# Nanobody replacements against a CAP domain-containing protein

The target was a CAP domain-containing protein from Bdellovibrionota.

Target sequence: MKTTTLLLTTLLLVTACNKNPGEDSSSSDQTVVDETTAGSSSGSTGTTTGGTTGGSTTGTTTGGTTTPTQTWTEEFMDLINDHRQSLGLRALIHDPGMEKIAQTHSQNMANGTVAFGHTGFSSRCSQARAVLGGGNLCAENVAYGQKTPQAAFNAWMNSSGHRANIEQSRVTHTGFGYAKSASGTYYWTQIFLEL

Starting nanobody, numbered sequentially: QVQLQESGGGLVEAGGSLRLSCLGSGLFFNLRFTGWFRQAPGKEREFVASIITRYGFINYADSVKGRFTISRDNAKNTVYLQMSSLKPEDTAVYYCAGSDRNRERVWGQGTQVTVSS

The two are predicted to dock like this:
Amino acid sequence: MKTTTLLLTTLLLVTACNKNPGEDSSSSDQTVVDETTAGSSSGSTGTTTGGTTGGSTTGTTTGGTTTPTQTWTEEFMDLINDHRQSLGLRALIHDPGMEKIAQTHSQNMANGTVAFGHTGFSSRCSQARAVLGGGNLCAENVAYGQKTPQAAFNAWMNSSGHRANIEQSRVTHTGFGYAKSASGTYYWTQIFLEL
Amino acid sequence: QVQLQESGGGLVEAGGSLRLSCLGSGLFFNLRFTGWFRQAPGKEREFVASIITRYGFINYADSVKGRFTISRDNAKNTVYLQMSSLKPEDTAVYYCAGSDRNRERVWGQGTQVTVSS
């Protein structure tokens, strides 16, 4: 029986790309991004239950053209929502509980407690749904090596699977997290949820 | 309050070209993005092309890539959509749009483009 070996074979490129096979009907996962680029794949789409629990977006207010210093989370949320709104998509709502879930995964990857990738993705989706009191489609992007939120965003946008998660019309909430390893390497995680 | 006004629509034969303009008034530079959307009769409004103000990132709908070009002239407070190789399925009302600093959508009144076969 074939497993996911085909995905590993198709990624014999110059970069180490890791694709998790995703057959979860309520979630999807995304492959890893190394320092500059990565190959990717989308997991399964979320349920057809769609949108009844909210997800009407109220865009976050940011000072996008001013000189005041933004936090990295504020900067990343502007990147995401400027992009999404420019395509006619709803702005995502940043959730502090989902941020903690994403930050914890980035920290675990940075410490070497888990390998770079999506191990534990289903658990993180369950945690996100628990924080928000429900939810359907769940997705995740990870990266390592980029030194700024802009660089992480650009790397995900240059990967079709990661970009598909950012552009997913069904998702309503997100959490963004990052952590720096002892060697100075940043690990980035974004989790998406359809509430 | 930013106001957007489209011009340049009209009737054109298939394979032809048109250039749409979107003139902005007010705090045009404070829009987070400027772009073009279109709505054909009986259809939902759909994305065509956009420019993100902060980084100049440009997006196109797959249906228009290679045929349409979006550009911005900041000195004239104007965003353009150069349309070439037009097809009957490009027939729609074209709207200029953006998002202000509060993420509220700003829309023009639209300009009709009709592509005859």

All structures and effects here came from a prediction model, and real binding may differ.

## The CDR2 and CDR3 loops

Trial 1 made I52T in the binder's CDR2 and R103H in CDR3. I52 had rested against target D82, while R103 formed salt bridges with target D78 and D82, touched N81 and hydrogen-bonded to Q85. After these replacements, predicted affinity was far lower than for the starting design, the first reference. The model could not place the variant reliably. Histidine is shorter than arginine and mostly neutral, so it plausibly failed to serve the aspartates, though I52T may also have contributed.

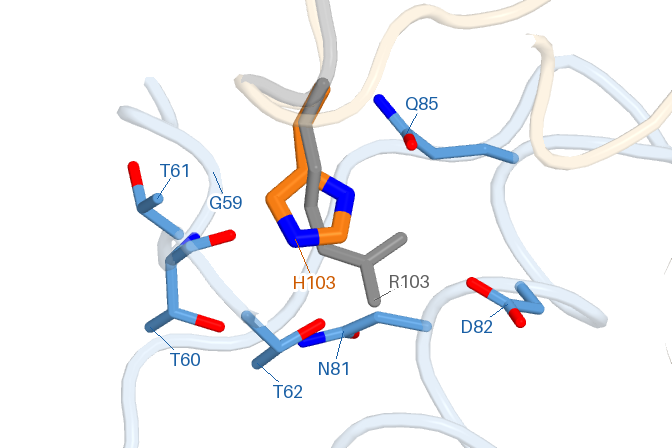
R103H overlaid on the reference pose near target N81, D82 and Q85, with the old side chain gray, the new one orange and target residues blue. The close-ups each come from a single predicted structure, whose polar contacts are dashed; the description keeps to bonds found in a majority of the models.

Trial 2 tried S50N and Y55W in CDR2. S50 had hydrogen-bonded to target S86, and Y55 lay against target L79 and Q150, hydrogen-bonding to the latter. So here's the deal with this variant: it was predicted to bind about the same. N50 kept the S86 bonds. W55 spread onto target D78 and D82 but lost the Q150 bond, and the pose shifted, so the gains and losses may have cancelled.

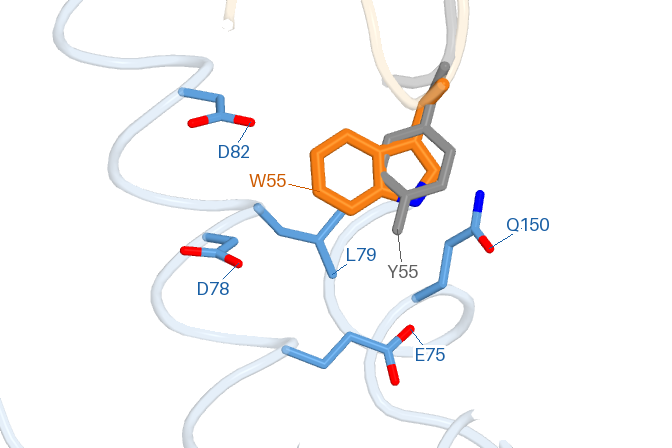
Y55W with target D78, L79, D82 and Q150.

Trial 3 paired Y55L with R105Y in CDR3. Y55 had touched target L79 and Q150, while R105 lay on target G88 and hydrogen-bonded to the L89 backbone. For this variant, the interface was predicted to bind better, and it became the reference. L55 touched only Q150, and binder N59 lost its bond to target R163. Y105, however, hydrogen-bonded to the backbones of both Q85 and L89 and packed against Q85 and G88. A ring with a hydroxyl may suit this junction of helix and loop, but either replacement could have supplied the gain.

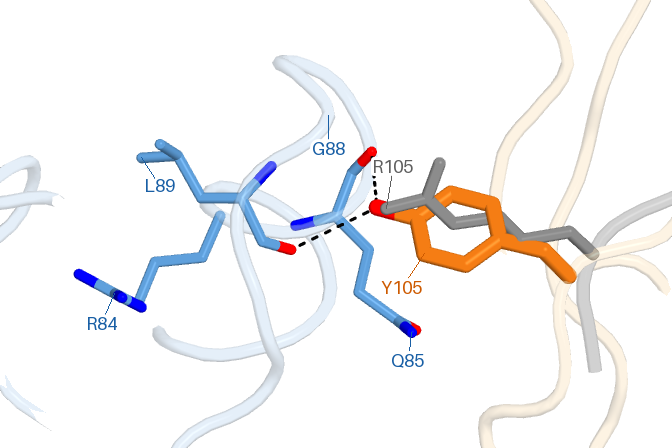
R105Y with target Q85, G88 and L89.

## Around target D82 and Q85

Trial 4 made R103A and Y105N, replacing the arginine that bridged target D78 and D82 and the tyrosine that held the Q85 and L89 backbones. After these replacements, computed affinity was much lower. Both new residues only grazed Q85, and binder S99 lost its hydrogen bond there too. The short side chains probably left CDR3 with little grip on the helix.

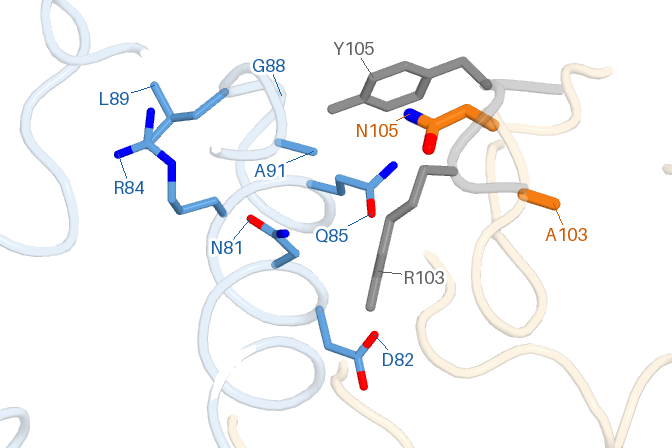
R103A and Y105N with target D82, Q85 and L89.

Trial 5 combined N59Q in CDR2 with R103K. N59 had leaned on target L87, and R103 paired with the two target aspartates. This variant was predicted to bind worse. Q59 found a hydrogen bond to target H83, but binder S50 lost one to S86. K103 kept contact with N81 and a backbone bond to Q85, yet formed neither salt bridge. That suggested charge alone could not stand in for arginine's reach and broad guanidinium group.

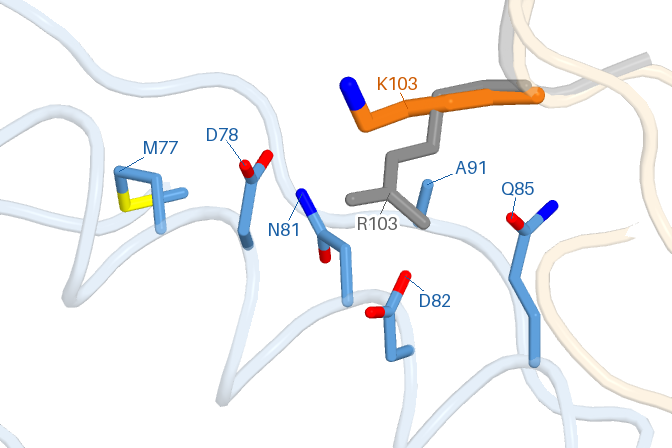
R103K with target D78, N81, D82 and Q85.

Trial 6 tried I52N and Y105Q. In the reference, I52 nestled against target D82, H83 and S86, and Y105 covered target Q85 and G88. For this variant, the modelled interface bound far worse. N52 scarcely reached D82, and Q105 held no lasting contact. Since R103 was retained, the nonpolar packing at 52, the contacts at 105, or both seemed to matter in their own right.

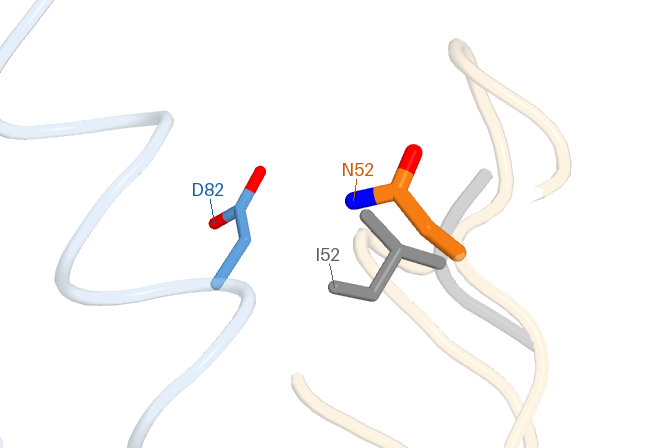
I52N near target D82, with the old binder overlaid on the new pose.

Trial 7 made R32H in CDR1 together with I52S. R32 had formed salt bridges with target D78 and D82, and I52 lay against D82, H83 and S86. After these replacements, expected affinity fell sharply. H32 hydrogen-bonded to D82 without either salt bridge, S52 lost steady contact, and binder framework residues F37 and F47 each lost a contact. Giving up both charge and packing around D82 probably outweighed a few new contacts elsewhere.

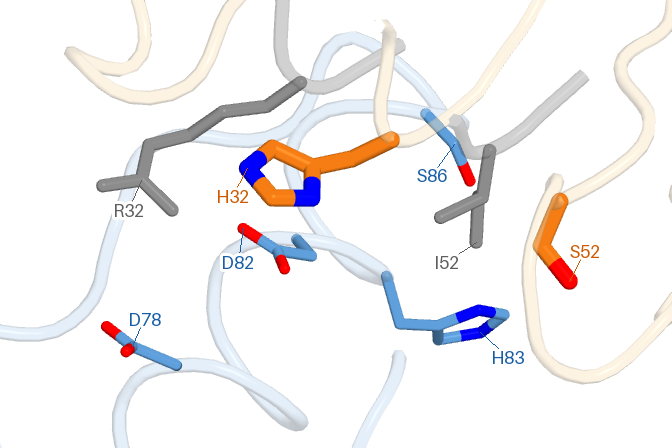
R32H and I52S with target D78, D82, H83 and S86.

Trial 8 paired S50Y with R103K, changing the serine bonded to target S86 and the arginine bridging D78 and D82. Here's the deal with this one: it was predicted to bind far worse. No dependable pose emerged. R103K had accompanied a smaller loss in trial 5, so tyrosine may have been too bulky for a spot that accepted serine and asparagine.

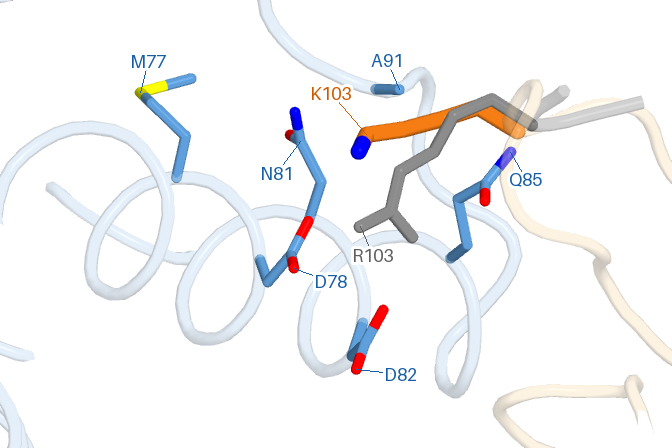
R103K overlaid on the reference pose near target D78, D82 and Q85.

Trial 9 put asparagine at both positions with I52N and R103N. Both old residues had touched target D82, one by packing and one by charge. For this variant, the interface was predicted to be much weaker. Its placement was too uncertain to read contacts from, but a short neutral amide would be a poor imitation of either side chain.

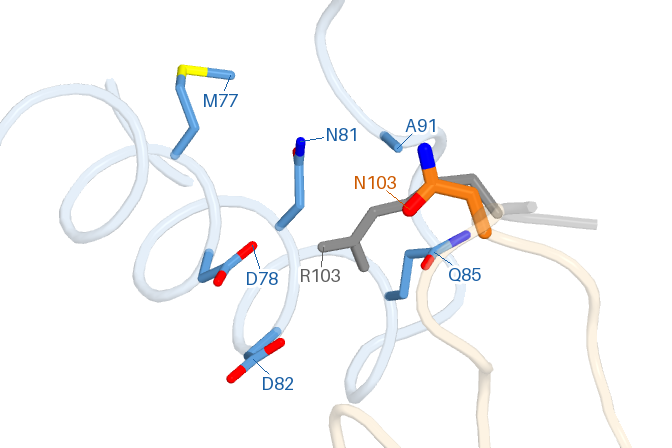
R103N with target D78, N81, D82 and Q85.

## The flanks and the Q85 face

Trial 10 made L55N and Y105R. L55 had touched target Q150, and Y105 bonded to the target backbone at Q85 and L89. After these replacements, predicted affinity was about the same. N55 just brushed L79 and Q150, and R105 kept only the L89 bond. Binder R54 traded its salt bridge with target E75 for one with D82. This variant differed from the starting design only by Y55N, yet matched the improved reference, hinting that removing Y55 was useful in itself.

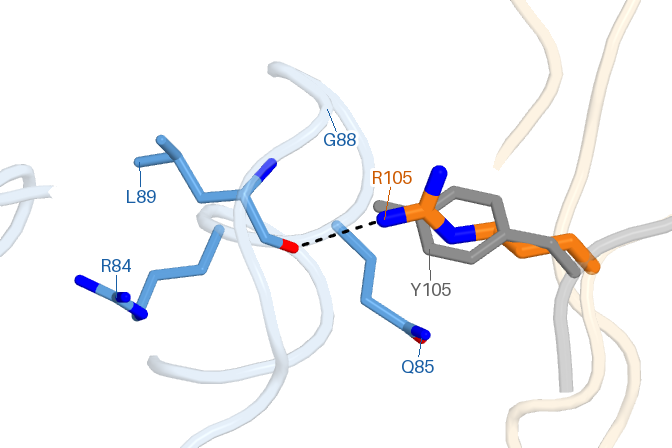
Y105R with target Q85, G88 and L89.

Trial 11 combined F33S in CDR1 with R103A. F33 had lain across target Q85 and S86, while R103 held Q85 and the aspartates. This variant was expected to bind much worse, and the model settled on no trustworthy pose. Removing two large side chains probably uncovered the helix around Q85, though their separate costs were unknown.

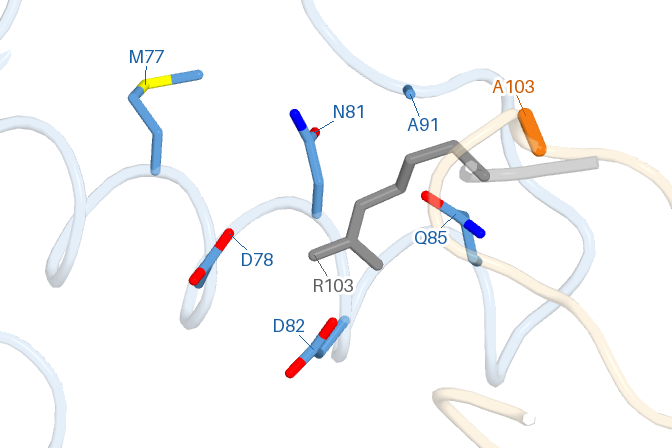
R103A with target D78, D82 and Q85.

Trial 12 tried L55G and R103G, replacing the leucine on target Q150 and the arginine on D78, D82 and Q85. For this variant, the computed interface bound worse. G55 made no persistent contact, and G103 kept only the backbone bond to Q85, which needs no side chain. The missing salt bridges probably hurt, but the contacts did not explain why the loss was milder than with most other replacements at 103.

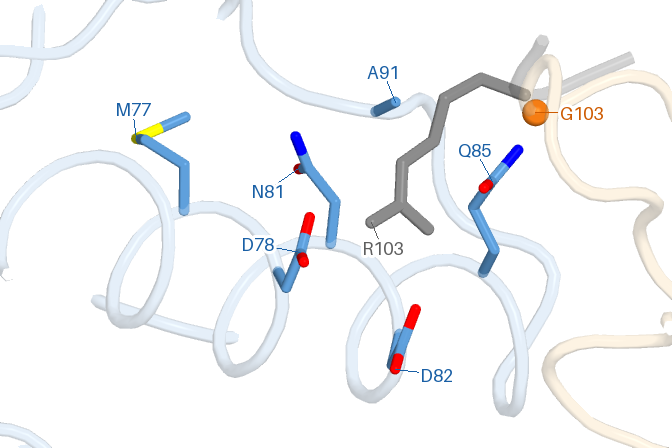
R103G with target D78, D82 and Q85.

Trial 13 made F33Q and R103Q. F33 had covered target Q85 and S86, and R103 paired with D78 and D82. After these replacements, modelled affinity was far lower. There was no credible pose to inspect. Glutamine can hydrogen-bond, but it offers neither a flat aromatic face nor a positive charge, which may explain the loss.

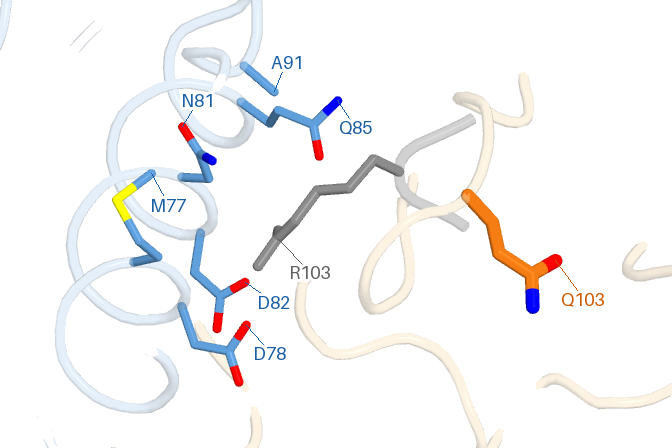
R103Q overlaid on the reference pose near target D78, D82 and Q85.

Trial 14 introduced R103I and Y105L. Both old side chains had hydrogen-bonded to target Q85, with R103 also reaching the aspartates and Y105 reaching L89. So here's the deal: this variant was predicted to bind far worse. I103 retained just its backbone bond to Q85, and L105 merely rested against that residue. Hydrocarbon side chains apparently could not make up for the lost polar bonds.

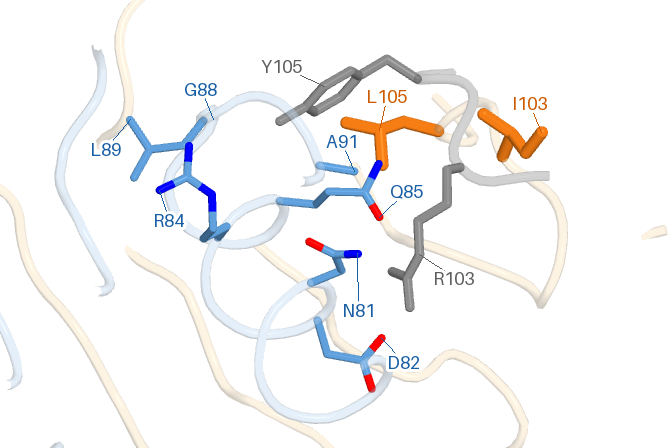
R103I and Y105L with target D82, Q85 and L89.

Trial 15 paired S99Y with R103T, both in CDR3. S99 had hydrogen-bonded to target Q85, which R103 also held along with D78 and D82. For this variant, the interface was predicted to bind much worse. Y99 kept a bond to Q85 and added packing, but T103 had no stable contact. The pose moved, and binder Y105 lost its L89 bond. Extra bulk on Q85 seemingly could not offset the missing arginine, and may have encouraged the shift.

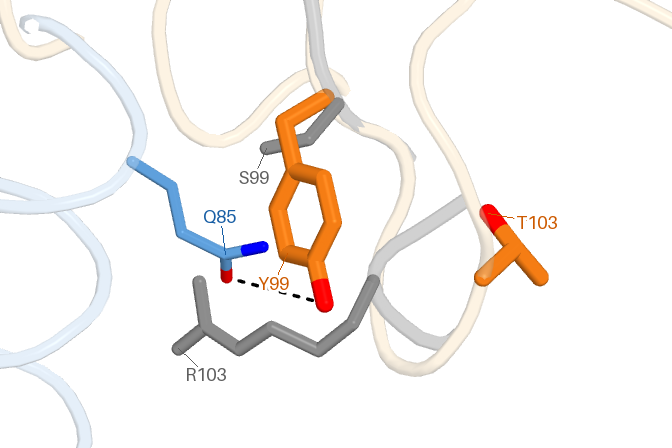
S99Y and R103T near target Q85, with the old binder overlaid on the new pose.

## The CDR2 side

Trial 16 made I52V and L55N. I52 had sat against target D82, H83 and S86, and L55 against Q150. After these replacements, predicted affinity was higher, and the variant became the reference. V52 touched only D82, while N55 skimmed L79, Q150 and F153. Binder R54 gave up target E75, gained a salt bridge with D82 and packed against D78 and L79.

The smaller residues may have let R54 settle onto the helix. A similar R54 switch had accompanied L55N in trial 10 without a net gain, so the difference could have come from valine, from keeping Y105, or from both.

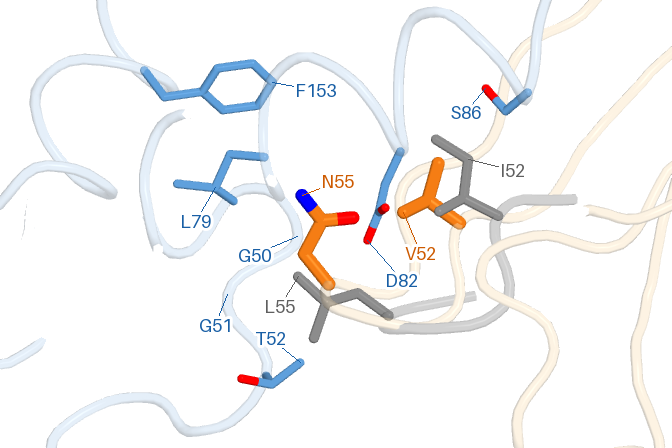
I52V and L55N with target L79, D82, S86 and F153.

Trial 17 tried R54Y and F57E in CDR2. R54 had bridged target D78 and D82, and F57 lay against target H83, M157 and R163. This variant was predicted to bind worse. Y54 kept only the L79 contact, and E57 hydrogen-bonded to H83 without pairing with R163. Losing the salt bridges and the aromatic packing probably cost more than that bond returned.

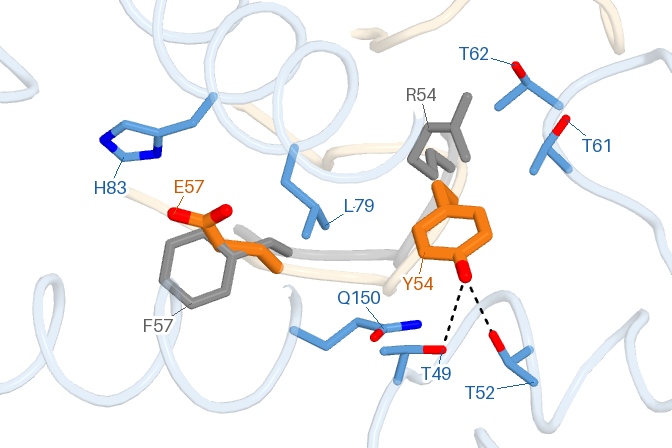
R54Y and F57E with target L79, H83 and Q150.

## The interface as a whole

The best design came from trial 16 and carried I52V, Y55N and R105Y relative to the start. It was predicted to bind far better than the starting nanobody, with a confidently modelled interface.

Final sequence: QVQLQESGGGLVEAGGSLRLSCLGSGLFFNLRFTGWFRQAPGKEREFVASIVTRNGFINYADSVKGRFTISRDNAKNTVYLQMSSLKPEDTAVYYCAGSDRNREYVWGQGTQVTVSS

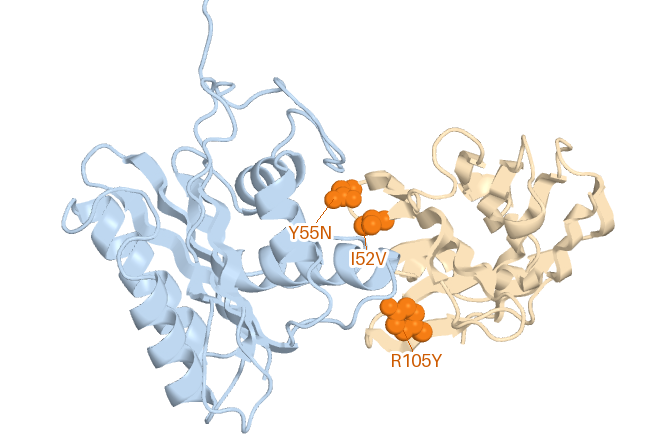
The final complex, with the target pale blue, the binder pale orange and side chains that differ from the start as orange spheres.

The predictions favored arginines at binder positions 32, 54 and 103, all paired with target D78 and D82. The evidence was strongest for R103: every variant lacking it fared worse, even with lysine, although each also carried a second replacement.

Around those charges, the favored design placed binder F33 on target Q85 and S86, F37 and F47 on L87, and F57 on H83, M157 and R163. Compact polar residues supplied hydrogen bonds, from binder S50 to target S86, N59 to R163 and S99 to Q85. Position 52 did best with a branched nonpolar side chain, while 55 needed little direct contact and accepted asparagine. At 105, the predictions favored residues that could bond to the target's L89 backbone, with tyrosine in the best design and arginine also tolerated.

The changes to avoid, judging from these paired replacements, were removing any of the three arginines, putting polar residues at 33, 52 or 57, adding a large ring at 50, and using side chains at 105 that miss the target backbone.